Side-chain replacements in a minibinder against a PTS transporter subunit IIB

The target is subunit IIB of a PTS mannose/fructose/sorbose transporter from Bacillota.

Target sequence: MKNIVLVRIDDRLIHGQIMTQWSRLYSPTEIMVVDDETCRDSFMTEVLLMAVPKEFKAVVADVDRAAEYLLQEAGEERILMLVKVPETVEALVDRGVDIRALNVGGMCKRAGRSTLYRNISSSPAENETLLRLQKRGVRVYVQVVPEDKEMEIDKVL

Starting minibinder, 86 residues: NLYERAEKFIKKAKKKGNKSAVKRVKLLMRIYDKYGEENEKIKKLAEELLDELEKVFDEFDDEELLEELEQRIFQEFIDEFLEELQ

This is the structural model for those sequences.
């Protein structure tokens, strides 16, 4: 199984905080975006990939392709994974991807969501998914920026 | 005309062998073409990006420093562009 150093939920996927603060903390070699809708949008895929400095490998994949890759034998890769919604993480776990921890970092307010913690919002369905992941042994925690203390999801729900 | 400015910049960048700057401005113009007519904020962001790129390209010759500055400028634009699309 490939070495996943961070799995983070972030609505904006790749942005400046990812490429500066989070990358410094986890020292990834590869940025992997897993989102089926984004993967089908070749223009947006190009926009996101252009935001990644050239020293990193970067890929946008759907769930099936991501799982296929991640289940391969580990090499030297250090993968920082970004997703938009908790359901994508559950789909990867369902396919046998070993995800040990999940950072809930960037879920913005929109229809159907209410405040989870500070400026992070979620829907009842998303909360159910996060709790299911926790029951399956995934450490689910809220952390917006690396300087924040990690807050376990069951402490904020 | 932003298209004319972008084409002039691309020609300059090609002469200096700066392939990454060429790719960035080509992507900028695709964003501008798709969104710029109907979204004034994206139009302004595109103009500001090109302004900043032109300034650093004219001011600096150090290849490593120029690449770092271009990456930071482009990253800021992408952040604001994606925020506007949300």
């Amino acid at each position: 199984m490939k070495n996943i150093v961070l799995v983070r939920i972030d609505d904006r996927l790749i942005h400046g905080q990812i490429m500066t603060q989070w990358s410094r903390l986890y020292s990834p070699t590869e940025i992997m975006v897993v989102d089926d809708e984004t993967c089908r949008d070749s223009f947006m895929t190009e926009v996101l990939l252009m935001a990644v400095p050239k020293e990193f490998k970067a890929v946008v994949a759907d769930v099936d392709r991501a799982a296929e890759y991640l289940l391969q034998e580990a090499g030297e890769e250090r993968i920082l994974m970004l997703v938009k919604v908790p359901e994508t993480v559950e789909a990867l776990v369902d396919r046998g991807v070993d995800i040990r921890a999940l950072n809930v970092g960037g879920m913005c307010k929109r229809a159907g969501r209410s405040t989870l913690y500070r400026n992070i919002s979620s829907s009842p369905a998303e909360n159910e998914t996060l709790l299911r992941l926790q029951k399956r042994g995934v450490r689910v925690y809220v952390q917006v920026v690396p300087e924040d203390k990690e807050m376990e999801i069951d402490k904020v729900l | 005309n932003l298209y004319e400015r972008a084409e002039k910049f691309i020609k300059k960048a090609k002469k200096k062998g700066n392939k990454s700057a060429v790719k960035r401005v080509k992507l900028l113009m695709r964003i501008y073409d798709k969104y710029g007519e109907e979204n004034e904020k994206i139009k302004k962001l595109a103009e500001e990006l090109l302004d900043e790129l032109e300034k650093v390209f004219d001011e600096f010759d150090d290849e490593e420093l120029l690449e770092e500055l271009e990456q930071r400028i482009f990253q800021e634009f992408i952040d604001e562009f994606l925020e506007e699309l949300q």

Structures and binding outcomes alike are in silico predictions, not measurements.

The binder sits against the target through two helices. From helix 2, Leu27, Arg30, Ile31, Lys34 and Tyr35 cover the target's Phe43, Glu46, Val47 and Met50, with Arg30 forming a salt bridge to Glu46. From helix 4, Phe74, Ile78 and Phe81 meet the target's Met50 and Val47, while Gln71, Gln75 and Asp79 reach its Ala51, Pro53, His15 and Gly16. Each mutant is compared with the reference, the best design so far, and every replacement is in the binder.

1. Asp79→Phe and Leu82→Arg, in helix 4, leave predicted affinity about unchanged. Phe79 gives up a hydrogen bond to the backbone of the target's Gly16 but adds contact with Ile14 and Ala51. Arg82 hydrogen-bonds to the target backbone at Arg12 and Ile14, which leucine only grazed. Gains and losses may cancel, and the starting design remains the reference.

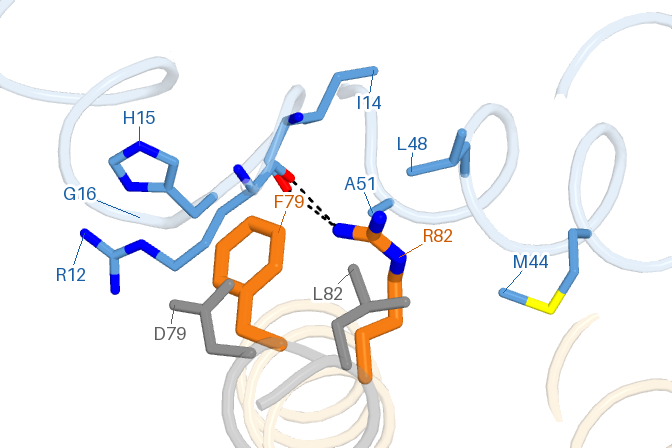
Leu82→Arg and Asp79→Phe near the target's Arg12, Ile14, His15 and Gly16, with old side chains gray, new ones orange and target residues blue. Here and below, any dashes link polar atoms that lie close in one sampled model; the text goes by what most predictions agree on, which may be fewer bonds.

2. With Leu27→Ile in helix 2 and Ile78→Val in helix 4, predicted affinity rises. Ile27 keeps the target's Glu46 and Met50 and trades Val47 for Phe43. The smaller Val78 retains the target's Val47 and adds Ala51, although the binder's Tyr35 and Phe81 lose their contacts. These compact, branched side chains may fit the hydrophobic surface more closely, but their contributions cannot be separated. Both enter the reference.

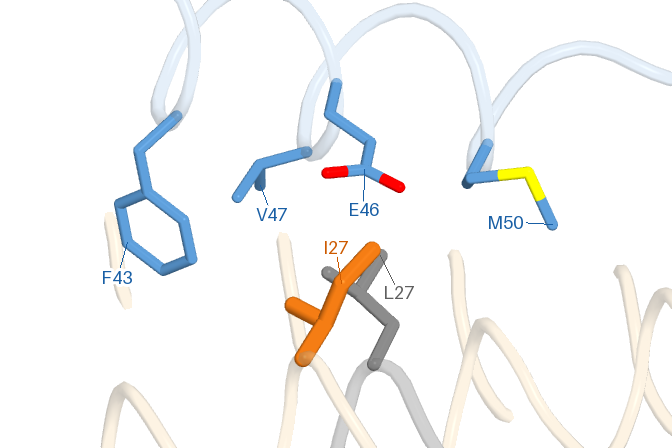
Leu27→Ile beside the target's Phe43, Glu46, Val47 and Met50.

3. Ile27→Arg together with Leu82→Pro gives a far poorer predicted binder, with no reliable placement on the target. Arginine brings a charge where isoleucine lay against the target's Phe43 and Met50. Proline, which lacks a backbone NH, may distort helix 4 where leucine met the target's Met44. Either could be responsible, and neither is kept.

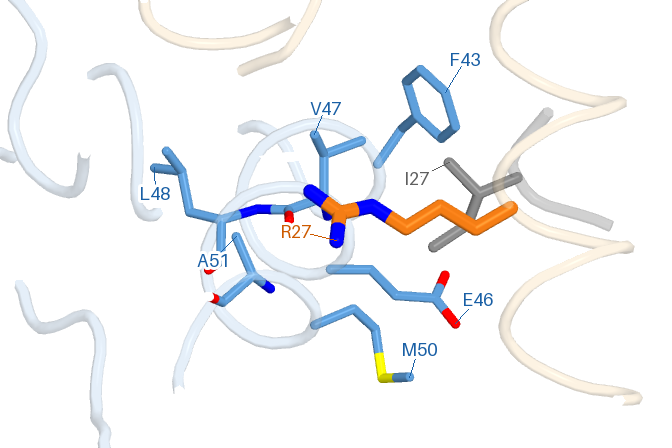
Ile27→Arg near the target's Phe43, Glu46 and Met50, with the mutant laid onto the earlier design's pose.

4. Phe74→Tyr, in helix 4, is predicted to be advantageous. The ring still lies against the target's Met50 and Ala51, and the residue now hydrogen-bonds to the backbone of Val47. The added hydroxyl probably supplies a polar anchor while preserving the aromatic fit. This mutant becomes the reference.

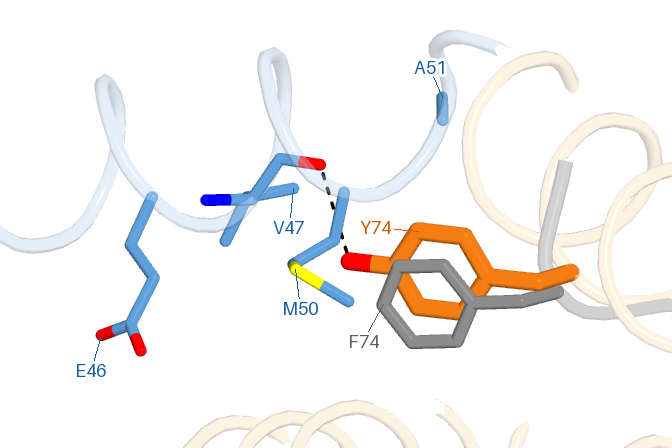
Phe74→Tyr beside the target's Val47, Met50 and Ala51.

5. Predicted affinity falls sharply with Glu67→Met and Tyr74→Leu, both in helix 4. Met67 still touches the target's Lys54 but cannot form glutamate's salt bridge. Leu74 keeps only Met50, losing Ala51 and the hydrogen bond to Val47, and the binder's Ile27 slips off Phe43 and Val47. A few new contacts elsewhere apparently fail to compensate, so the reference stands.

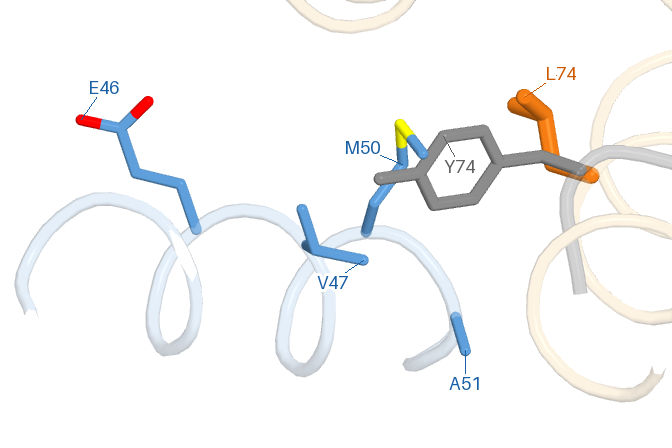
Tyr74→Leu beside the target's Val47, Met50 and Ala51.

6. Glu67→Arg with Val78→Tyr is predicted to be severely damaging, and the model finds no convincing binding arrangement. Arg67 puts a positive charge where glutamate paired with the target's Lys54, while Tyr78 brings a large ring where valine met the target's Val47. Repulsion, crowding or both are plausible causes. The pair is dropped.

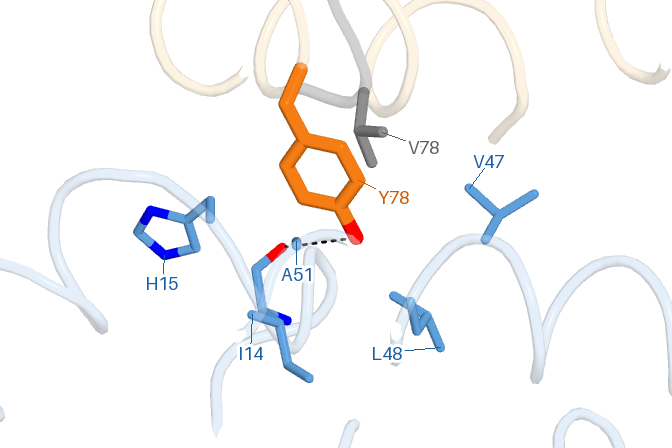
Val78→Tyr among the target's His15, Val47, Leu48 and Ala51.

7. The mutant carrying Arg24→Ala in helix 2 and Leu82→Lys is a much poorer predicted binder, again without a dependable pose. Alanine removes a side chain that touched the target's Met50 and hydrogen-bonded to its backbone. Lysine adds charge where leucine brushed the target's Arg12, Met44 and Leu48. Since arginine at 82 was tolerated in mutant 1, charge there is an incomplete explanation. Neither replacement is retained.

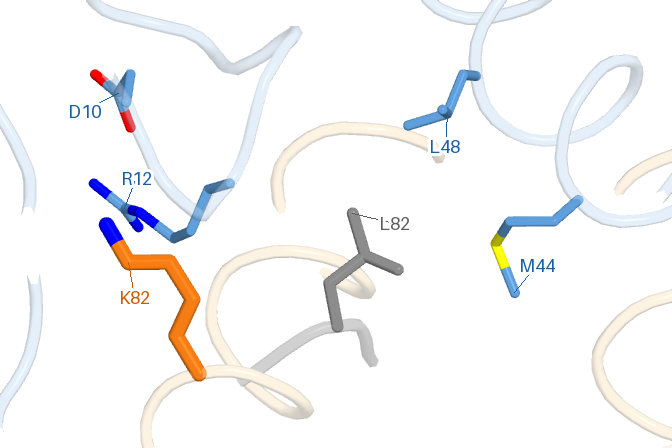
Leu82→Lys near the target's Arg12, Met44 and Leu48, with the mutant laid onto the earlier design's pose.

8. With Arg24→Leu and Gln75→Asn, predicted affinity falls. Leu24 stays against the target's Met50 but loses the backbone hydrogen bond. Asn75, in helix 4, is one carbon shorter than glutamine and keeps its bond to the target's Ala51 but no longer reaches His15, Gly16 or Met19. Long polar side chains may suit both positions, and the reference keeps them.

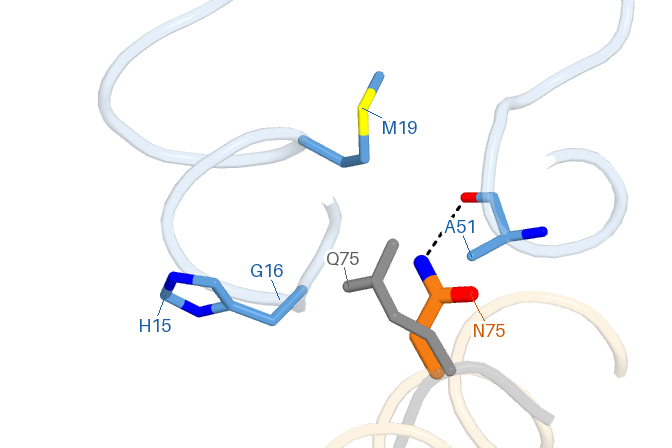
Gln75→Asn near the target's His15, Gly16, Met19 and Ala51.

9. Ala13→Phe, Lys23→Arg and Gln71→Phe together make a better predicted binder. Phe13, in helix 1, has no stable contact with the target. Arg23, in helix 2, keeps the target's Met50 and adds a salt bridge to Glu46. Phe71, in helix 4, gives up a backbone hydrogen bond to the target's Ala51 and spreads across Ala51, Val52 and Pro53. Charge pairing and broader nonpolar contact could both help, though no replacement is isolated. All three join the reference.

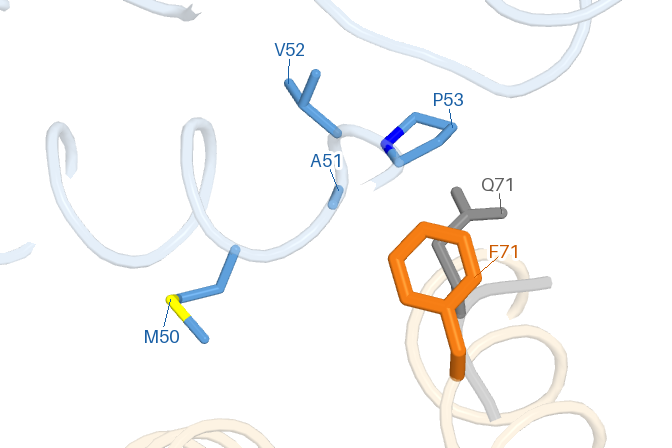
Gln71→Phe against the target's Ala51, Val52 and Pro53.

10. Ile27→His alone is predicted to be highly damaging. Histidine keeps the target's Glu46 and Met50 but loses Phe43 and Val47. The binder's Arg23 salt bridge and Tyr74 hydrogen bond also disappear. A flat, polar ring seems to fit poorly on this hydrophobic patch, unsettling contacts from both helices. Ile27 stays.

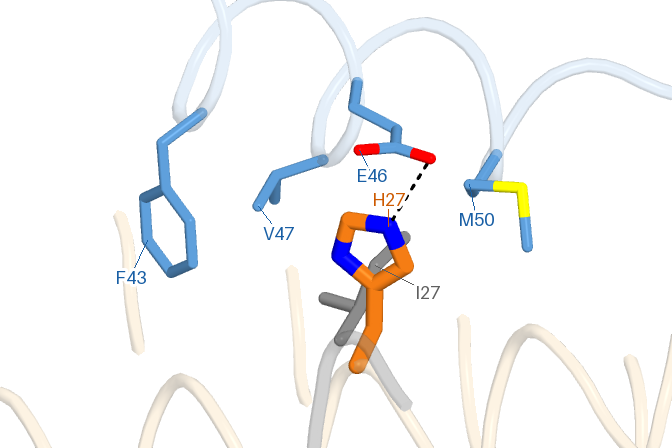
Ile27→His beside the target's Phe43, Glu46, Val47 and Met50.

11. After Tyr74→Met, predicted affinity falls steeply. Like leucine before it, methionine touches only the target's Met50, giving up Ala51 and the hydrogen bond to Val47, and the binder's Ile27 again loses Phe43 and Val47. The repeated pattern suggests that a ring at 74 helps seat helix 2 as well. The reference retains tyrosine.

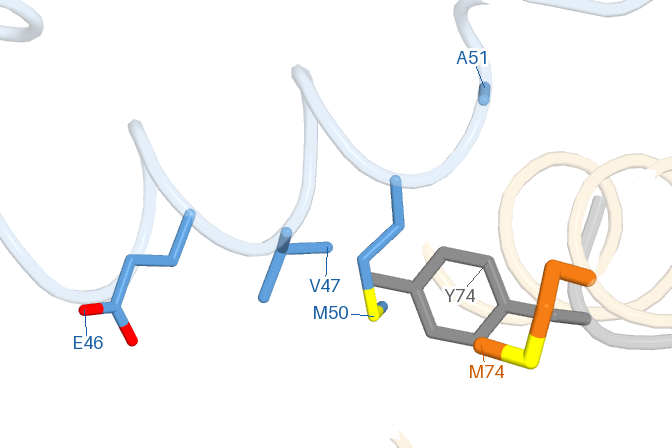
Tyr74→Met beside the target's Val47, Met50 and Ala51.

12. Arg30→Tyr, in helix 2, yields a far poorer predicted binder. Both side chains rest against the target's Phe43, so the contacts do not explain the drop. Arginine's positive charge may matter near the target's Glu46, although their original salt bridge is not seen in the current reference. Arg30 is kept.

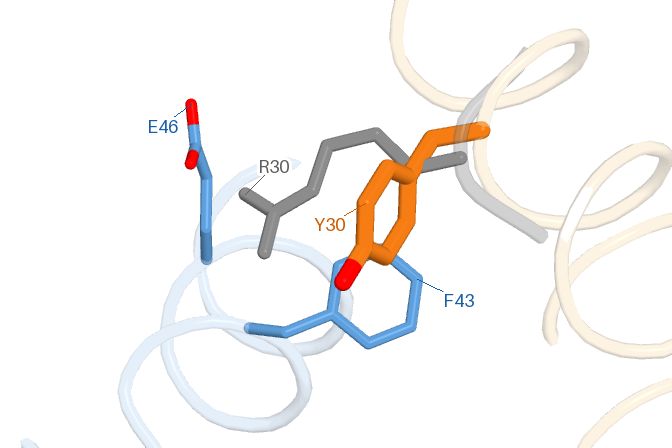
Arg30→Tyr near the target's Phe43 and Glu46.

13. Leu45→His in helix 3 and Glu63→Pro in helix 4 are predicted to be advantageous together. Neither position holds a lasting contact with the target before or after, and the binder's Arg24 loses its hydrogen bond to the target's Met50. The contacts offer no explanation, though an indirect effect on the binder's shape is possible. Both pass into the reference.

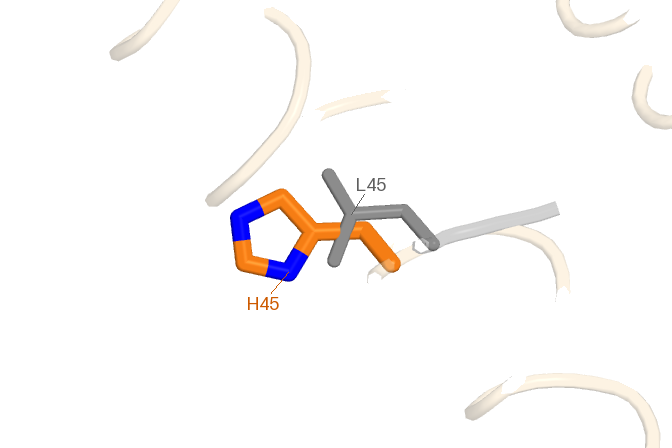
Leu45→His, with no target residue close enough to be drawn.

14. Predicted affinity falls with Asp79→Gln and Gln86→Val. Gln79 keeps the target's His15 and reaches Arg12 but loses the hydrogen bond to Gly16. At the binder's C-terminus, Val86 meets the target's Asp11 instead of Cys108. The binder's Phe81 and Leu82 also shed contacts, suggesting that this end of helix 4 sits less snugly. The reference is unchanged.

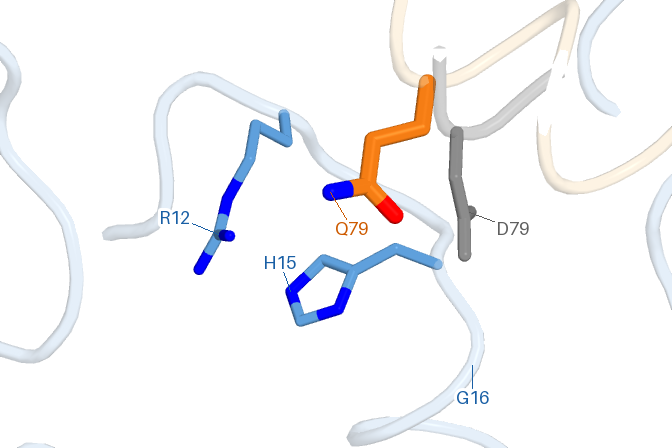
Asp79→Gln near the target's Arg12, His15 and Gly16.

15. Combining Arg30→Phe with Asp79→Val produces a much poorer predicted binder. Phe30 still meets the target's Phe43 but, like tyrosine, removes the positive charge. Val79 touches only the target's Ala51, abandoning His15 and Gly16, which even Phe79 in mutant 1 kept in contact. Both replacements may contribute, and both are discarded.

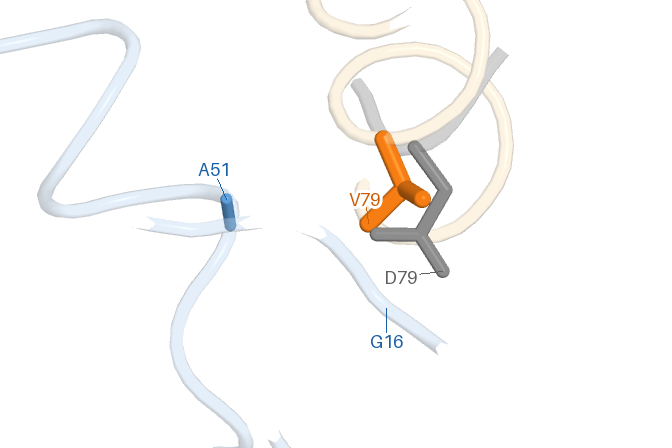
Asp79→Val near the target's Gly16 and Ala51, with the old binder laid onto the new pose.

16. Arg30→Gln with Phe71→Trp is predicted to be strongly damaging. Gln30 stays against the target's Phe43. Trp71 keeps the target's Val52 and Pro53 and hydrogen-bonds to the backbone of Ala51, while the binder's Phe81 and Leu82 lose Val47 and Leu48. The lost charge at 30 would fit the other results there, but the bulkier ring could also shift helix 4. The reference stands.

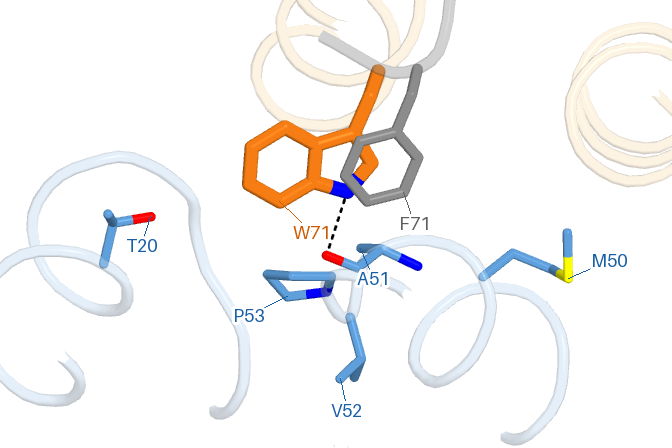
Phe71→Trp beside the target's Ala51, Val52 and Pro53.

The best design is mutant 13, a far better predicted binder than the start, with a confidently modelled interface. It carries Ala13→Phe, Lys23→Arg, Leu27→Ile, Leu45→His, Glu63→Pro, Gln71→Phe, Phe74→Tyr and Ile78→Val.

Final sequence: NLYERAEKFIKKFKKKGNKSAVRRVKILMRIYDKYGEENEKIKKHAEELLDELEKVFDEFDDPELLEELEFRIYQEFVDEFLEELQ

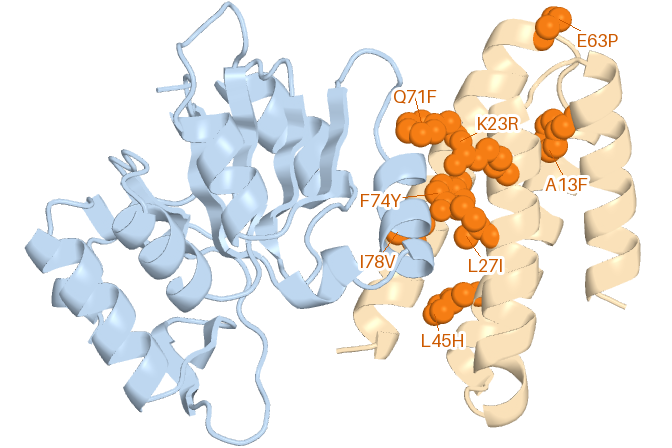
The whole final complex, with the target pale blue, the binder pale orange and side chains that differ from the start as orange spheres.

The predictions favor a binder that covers the target's Phe43, Val47, Met50 and Ala51 with closely fitting hydrophobic side chains. Single replacements give the firmest guidance: isoleucine over histidine at binder position 27, arginine over tyrosine at 30, and an aromatic ring at 74, preferably tyrosine with its hydrogen bond to the Val47 backbone.

Combined replacements suggest, less certainly, a compact valine at 78, phenylalanine at 71 over the target's Ala51 to Pro53, and arginine at 23 to pair with its Glu46. They also support keeping the long polar Arg24 and Gln75, and Asp79 beside the target's His15 and Gly16. The predictions argue against polar or charged side chains at 27, uncharged ones at 30 and non-aromatic ones at 74. A large ring at 78, proline at 82 and loss of the acid at 67 also look risky, although each appears only alongside another replacement.